# Designing a minibinder against a bacterial antitermination protein

A tryptophan, with its broad indole ring, marks one side of a largely helical site on this antitermination protein from Gammaproteobacteria. Which side chains suit the surface around it?

Target sequence: MENISKILEEWGSWVANDQNAFSQLNNNKDFIPERIKLRKKRTHFNVNIINELMVRLMVHNKEDYQLLINYYVFGKTFAQLAKYDQCSDTYIGKKLKKAEGIIEGMLILSSVN

Starting binder, 72 residues: MKEVLRIAKEFSSQLSRVAKTGSVDHAELDRIEQEVLDLARKVKSGEVEAAEILAKYAVGLVLFEQWVAKNQ

Backbone model:
């Protein structure tokens, strides 16, 4: 299985480049840094599967969903996230690893027939 | 899919109001978030288009909420 962090980086870039209603917010470049939009696809992943898993995460683990979105789509730094959550950069790293583990676990289970 | 499109329209309307007035209706934002969660609970495995739309619009909602919190 590909590295979950790489998959989420590429998913975030895909979402950031979407031209649909969400991109009306993105017409103001202040919301999403160019570095997110310019990430090159280097892994194989199925966007449809990730979309479904993100929807599941949103229902069951809203805080983890929000963290992943802020990090991978909106390009928030650990310092920015730590300030928002009033915690340390190190604690943000732990929260991110937890959220990634939840998605990775769901992805593994979705591949079992 | 009419419900997903309705929520997209409501979210876009809220964005237009904030852009024009500079003020945020927090009760309306909370209501939209709950409708997104309710639709997300109904999405079944394999409903690819619904999952895509919800994932994208919910991402926009997350940005909006954080922007509001930081600009209070």
């Amino acid at each position: 299985m590909e590295n979950i962090s790489k998959i989420l980086e590429e998913w975030g870039s895909w979402v950031a480049n979407d031209q649909n209603a969400f991109s009306q917010l993105n017409n103001n470049k202040d919301f999403i840094p160019e570095r997110i939009k310019l990430r090159k696809k280097r892994t194989h992943f199925n966007v449809n599967i990730i979309n479904e898993l993100m929807v599941r995460l949103m229902v069951h683990n809203k805080e983890d969903y929000q963290l992943l979105i802020n990090y991978y789509v909106f390009g928030k730094t650990f310092a920015q996230l730590a300030k928002y959550d009033q915690c340390s950069d190190t604690y943000i790293g732990k929260k991110l690893k937890k959220a990634e583990g939840i998605i990775e676990g769901m992805l593994i289970l979705s591949s079992v027939n | 899919m009419k419900e997903v499109l309705r929520i997209a329209k409501e979210f876009s309307s809220q964005l237009s109001r904030v852009a024009k007035t500079g003020s945020v209706d927090h009760a309306e934002l909370d209501r939209i978030e709950q409708e997104v969660l309710d639709l997300a609970r109904k999405v079944k495995s394999g409903e690819v288009e619904a999952a895509e739309i919800l994932a994208k619009y919910a991402v926009g909602l997350v940005l909006f909420e954080q922007w509001v919190a930081k600009n209070q």

All structures and binding outcomes here are computed, and none is measured. Each variant is compared with the template, the best design up to that point.

## 1. Q66H

What does histidine do in place of this glutamine in the binder's third helix? Q66H is predicted to be tolerated. Histidine keeps the hydrogen bond to target Asn70 and adds packing on Phe31, Phe74 and Lys76, without a clear gain.

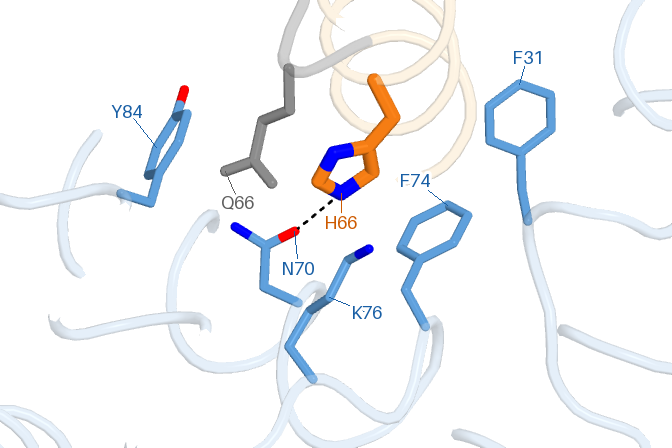
Q66H near target Phe31, Asn70, Phe74 and Lys76, with the old side chain gray, the new one orange and target residues blue. Dashes in these pictures mark polar contacts in a single prediction; only those that persist from model to model count as bonds in the text.

## 2. L63D

What about a charge one turn earlier? L63D is predicted to be severely damaging. Binder Leu63 rests against target Leu25, Phe31 and Phe74, and the variant cannot be placed reliably. That hydrophobic cluster probably offers a carboxylate nothing in exchange for the water it sheds.

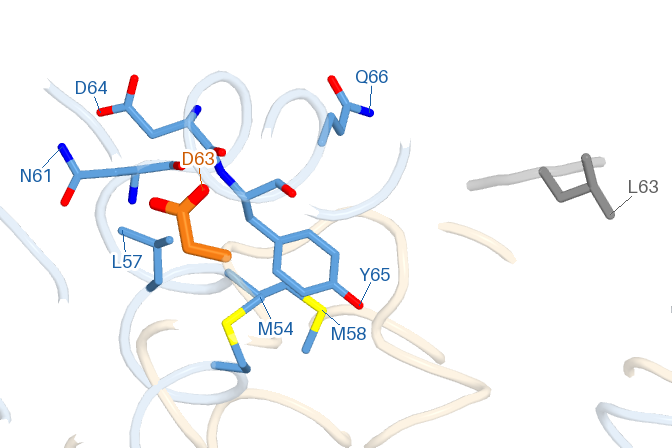
L63D laid onto the template's pose, with target Met58, Tyr65 and Gln66 among the residues drawn.

## 3. K44F

How does an aromatic ring fare in the loop before the third helix? K44F is predicted to bind far worse, with no dependable binding arrangement. Binder Lys44 only grazes target Glu52 and Arg56, so its contacts do not explain so large a loss.

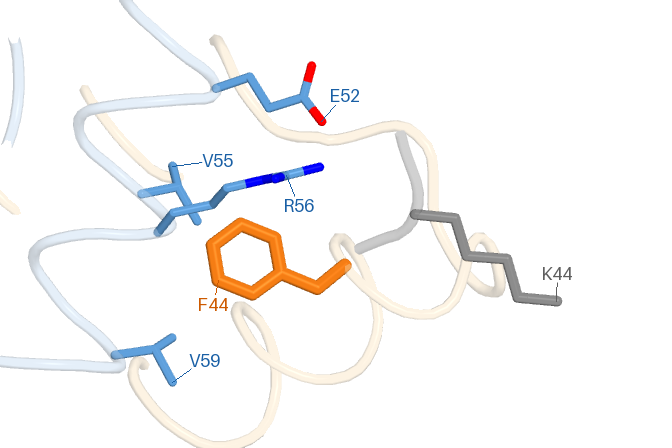
K44F with target Glu52, Val55, Arg56 and Val59.

## 4. R41M

Does the charge matter at this second-helix position? R41M leaves predicted affinity about the same. Arginine and methionine both lean on target Val59, suggesting that the nonpolar length of the side chain is enough.

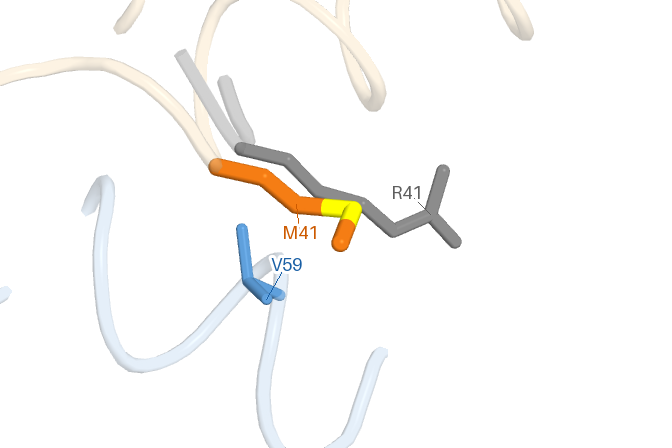
R41M beside target Val59.

## 5. E52F

What if a third-helix glutamate becomes phenylalanine? E52F is computed to be highly unfavorable. Binder Glu52 lies against target Trp14, which might seem to invite another ring, yet the variant's placement becomes uncertain. The ring may be too bulky, or the polar tip may be needed.

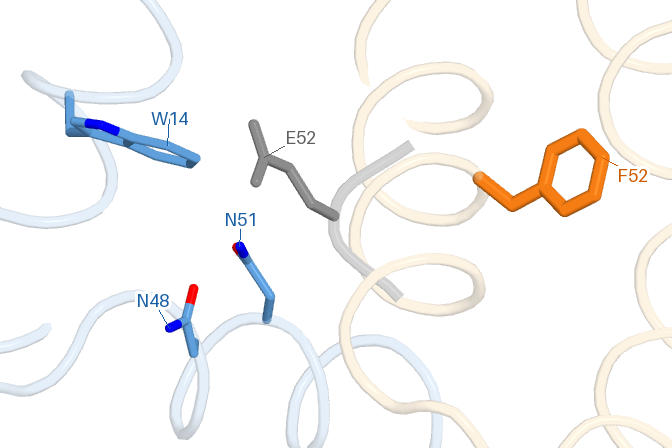
E52F laid onto the template's pose, near target Trp14, Asn48 and Asn51.

## 6. A58E

How does glutamate do midway along that helix? A58E is expected to hurt badly. Binder Ala58 nestles against target Met58 and Tyr65, and no convincing complex emerges with glutamate. Burying a charge between these side chains is the likely cost.

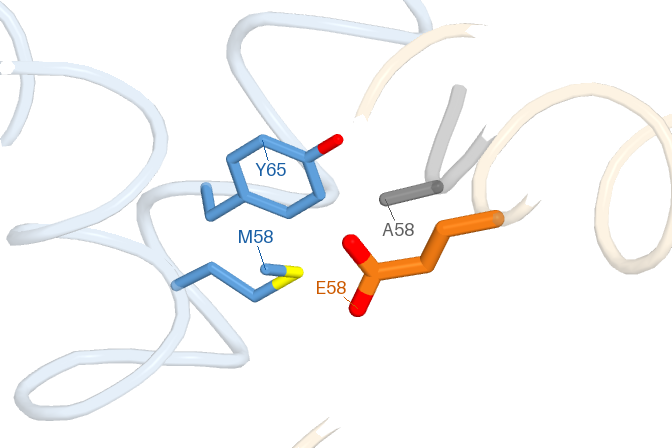
A58E laid onto the template's pose, beside target Met58 and Tyr65.

## 7. L63I

Does it matter where a hydrophobic side chain branches? L63I is predicted to be tolerated. Isoleucine retains target Leu25, Phe31 and Phe74 and also reaches Phe22, apparently suiting the cluster about as well. The starting design remains the template.

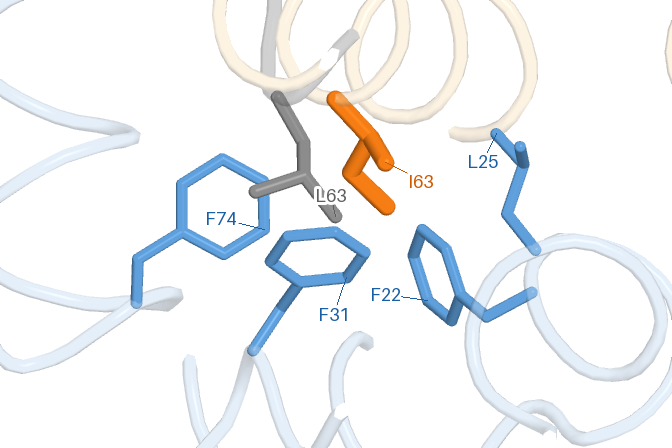
L63I among target Phe22, Leu25, Phe31 and Phe74.

## 8. V62L

What does one more carbon do at binder position 62? V62L is predicted to be advantageous and becomes the template. Leucine keeps valine's contacts with target Gln66, Ile69 and Phe74 and extends to Tyr65, plausibly filling spare room.

Elsewhere, the hydrogen bond to target Glu52 passes from binder Ser45 to the backbone of Gly46. The same switch accompanies the neutral Q66H, so it is unlikely to explain the gain.

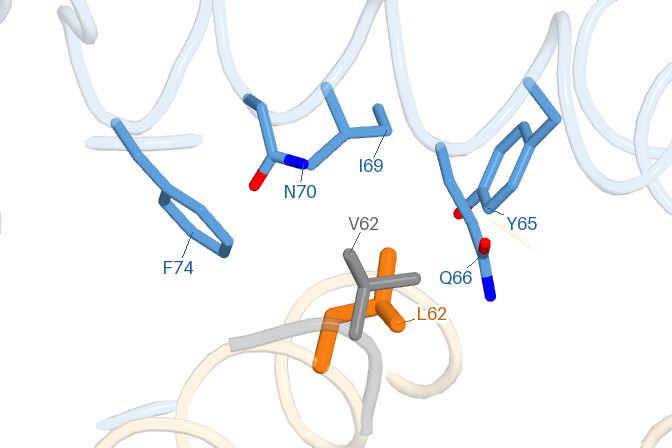
V62L with target Tyr65, Gln66, Ile69, Asn70 and Phe74.

## 9. L63I

And isoleucine at 63 again, now next to Leu62? This time L63I is predicted to bind worse, so Leu63 stays. Isoleucine trades target Leu25 for Ile32, while binder Val59 loses touch with Phe74. Perhaps the larger neighbor leaves less room to adjust: a change's effect can depend on its template.

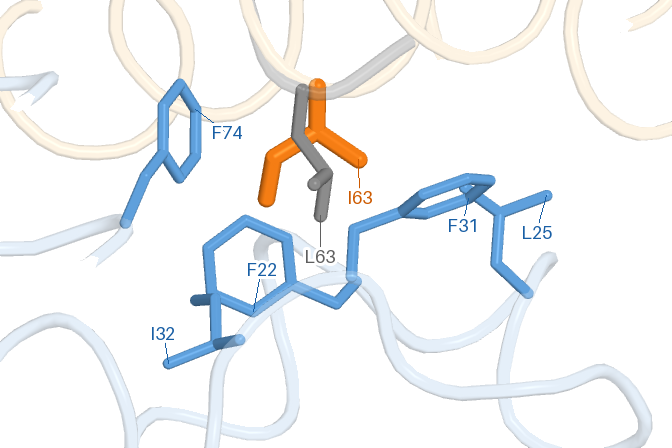
L63I among target Phe22, Leu25, Phe31, Ile32 and Phe74.

## 10. A58M

What does methionine do in place of binder Ala58? With A58M, predicted affinity is far higher, and the change joins V62L in the template. The side chain still meets target Met58 and Tyr65 and now reaches Val55, although binder Lys70 leaves target Phe31. Given the glutamate result, this pocket seems to welcome length that is uncharged and hydrophobic.

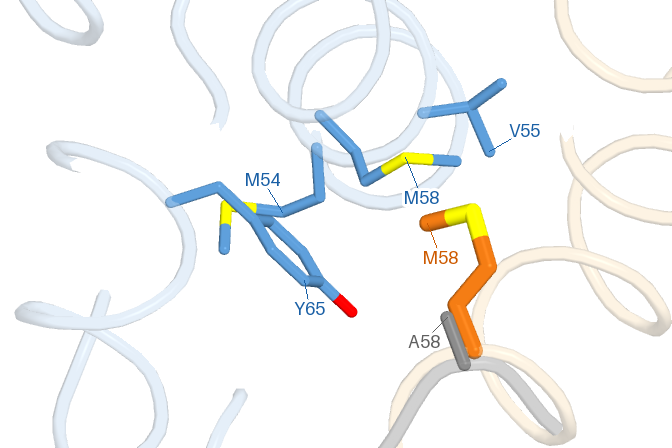
A58M with target Met54, Val55, Met58 and Tyr65.

## 11. A40V

What happens when a second-helix alanine grows? A40V is computed to be strongly unfavorable. Binder Ala40 merely brushes target Val55, Met58 and Val59. Valine presses on Val55 and Val59, and binder Gln66 and Lys70 gain contact with target Phe31. The added contacts do not explain the loss, though a branched residue may crowd this spot or strain the helix.

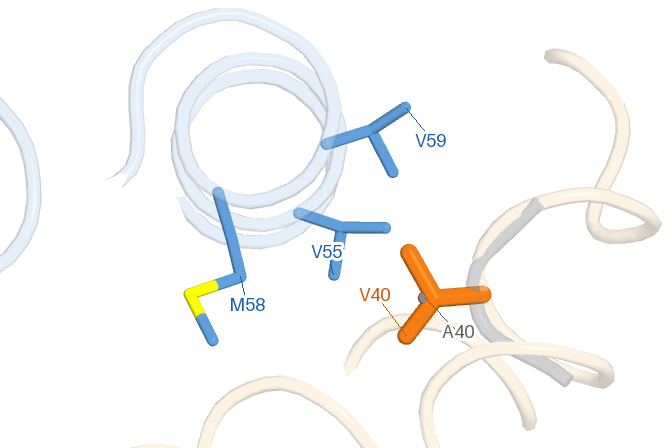
A40V facing target Val55, Met58 and Val59.

## 12. A51I

How about enlarging an alanine early in the third helix? A51I is predicted to be tolerated and is not kept. Both side chains touch target Asn51 and Glu52, polar partners that probably offer little reward for hydrophobic bulk. The hydrogen bond to target Glu52 returns from binder Gly46 to Ser45.

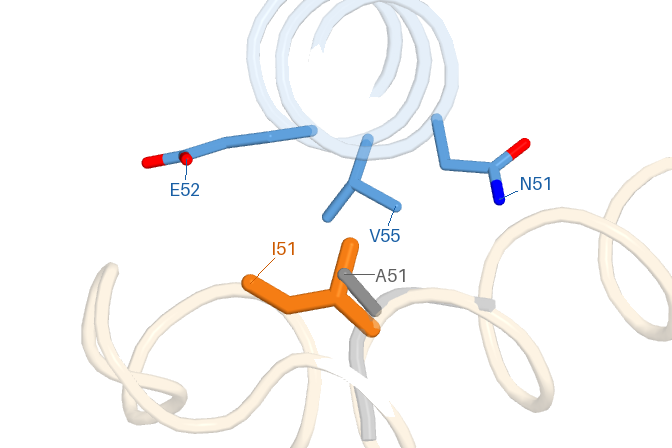
A51I near target Asn51, Glu52 and Val55.

## 13. E65K

What follows from reversing a charge later in that helix? E65K is computed to be neutral. Neither side chain makes lasting contact with the target, which likely explains the indifference.

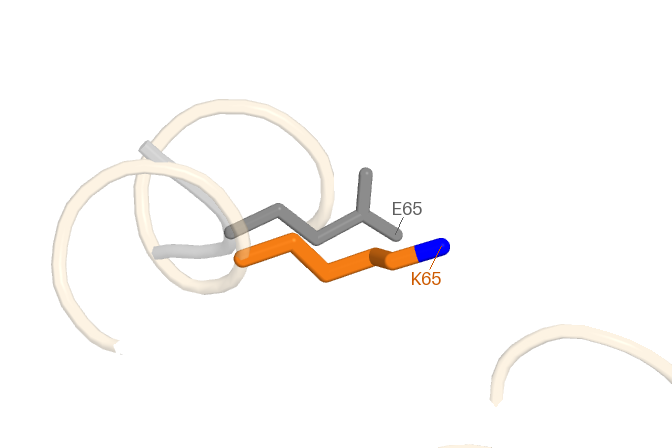
E65K, with no target residue close enough to be drawn.

## 14. L63Y

How does an aromatic residue compare with binder Leu63? L63Y leaves predicted affinity essentially unchanged. In this template, leucine contacts target Phe22, Phe31, Ile32 and Phe74. Tyrosine exchanges Ile32 for Leu25, and binder Lys70 loses its salt bridge to target Asp30. The cluster appears to accept a ring, but leucine is retained.

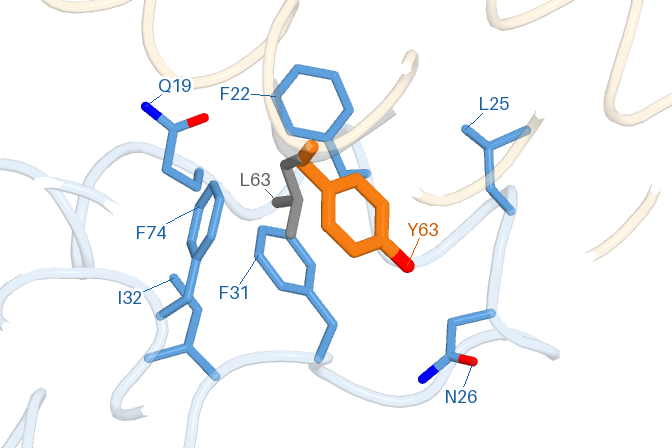
L63Y with target Phe22, Leu25, Phe31, Ile32 and Phe74 among the residues drawn.

## 15. Q66V

What if binder Gln66 becomes small and nonpolar? Q66V is predicted to be very damaging, and the complex is no longer modelled with confidence. Glutamine hydrogen-bonds to target Asn70 and touches Phe74. Valine's side chain cannot form that bond, a plausible cause.

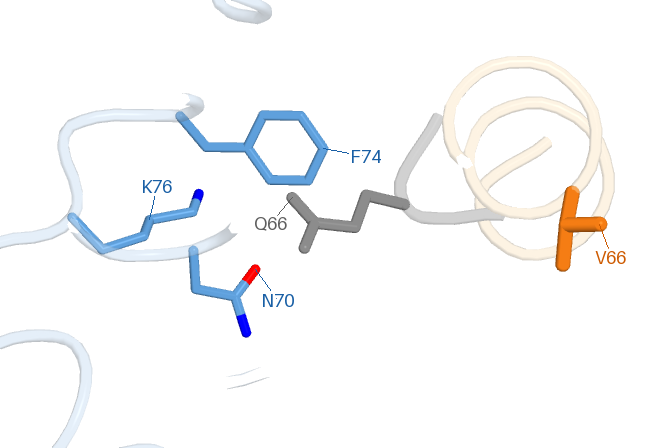
Q66V laid onto the template's pose, near target Asn70, Phe74 and Lys76.

## 16. Q66F

And if it becomes large and nonpolar? Q66F is predicted to bind far worse. Phenylalanine packs on target Phe31, Phe74 and Lys76 but forfeits the bond to Asn70. Binder Met58 also loses target Val55, and binder Phe64 loses target Leu25. Histidine, on the starting template, touches the same three residues while keeping the bond and is tolerated, suggesting that the hydrogen bond is what matters.

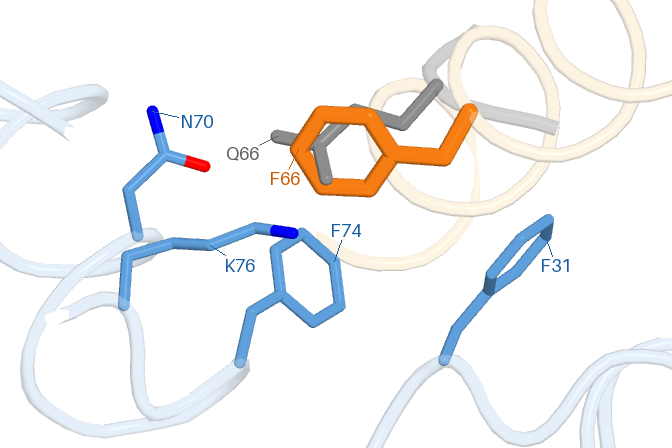
Q66F with target Phe31, Asn70, Phe74 and Lys76.

## What the target asks of a binder

The best design carries A58M+V62L. It is predicted to bind far better than the start, with a confidently modelled interface.

Final sequence: MKEVLRIAKEFSSQLSRVAKTGSVDHAELDRIEQEVLDLARKVKSGEVEAAEILAKYMVGLLLFEQWVAKNQ

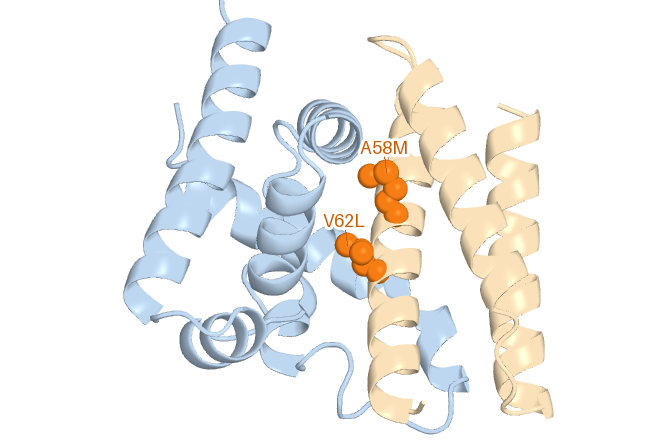
The final complex, target pale blue and binder pale orange, with the changed side chains as orange spheres.

The binder's third helix carries most of the interface. The predictions favor methionine at 58, against target Val55, Met58 and Tyr65, and leucine at 62, against target Tyr65, Gln66, Ile69 and Phe74. Binder position 63 suits leucine or tyrosine in the target's phenylalanine-rich cluster, while position 66 appears to need a hydrogen-bonding side chain for target Asn70. Binder Val59 and Trp67 add hydrophobic packing, and Lys56 and Lys70 pair with target Asp18 and Asp30, though these four are untested.

The predictions also favor keeping binder Ala40, Lys44 and Glu52, the last against target Trp14, and allow some freedom at 41, 51 and 65. They argue against acidic residues at 58 and 63, nonpolar ones at 66, phenylalanine at 44 or 52, valine at 40, and isoleucine at 63 beside Leu62.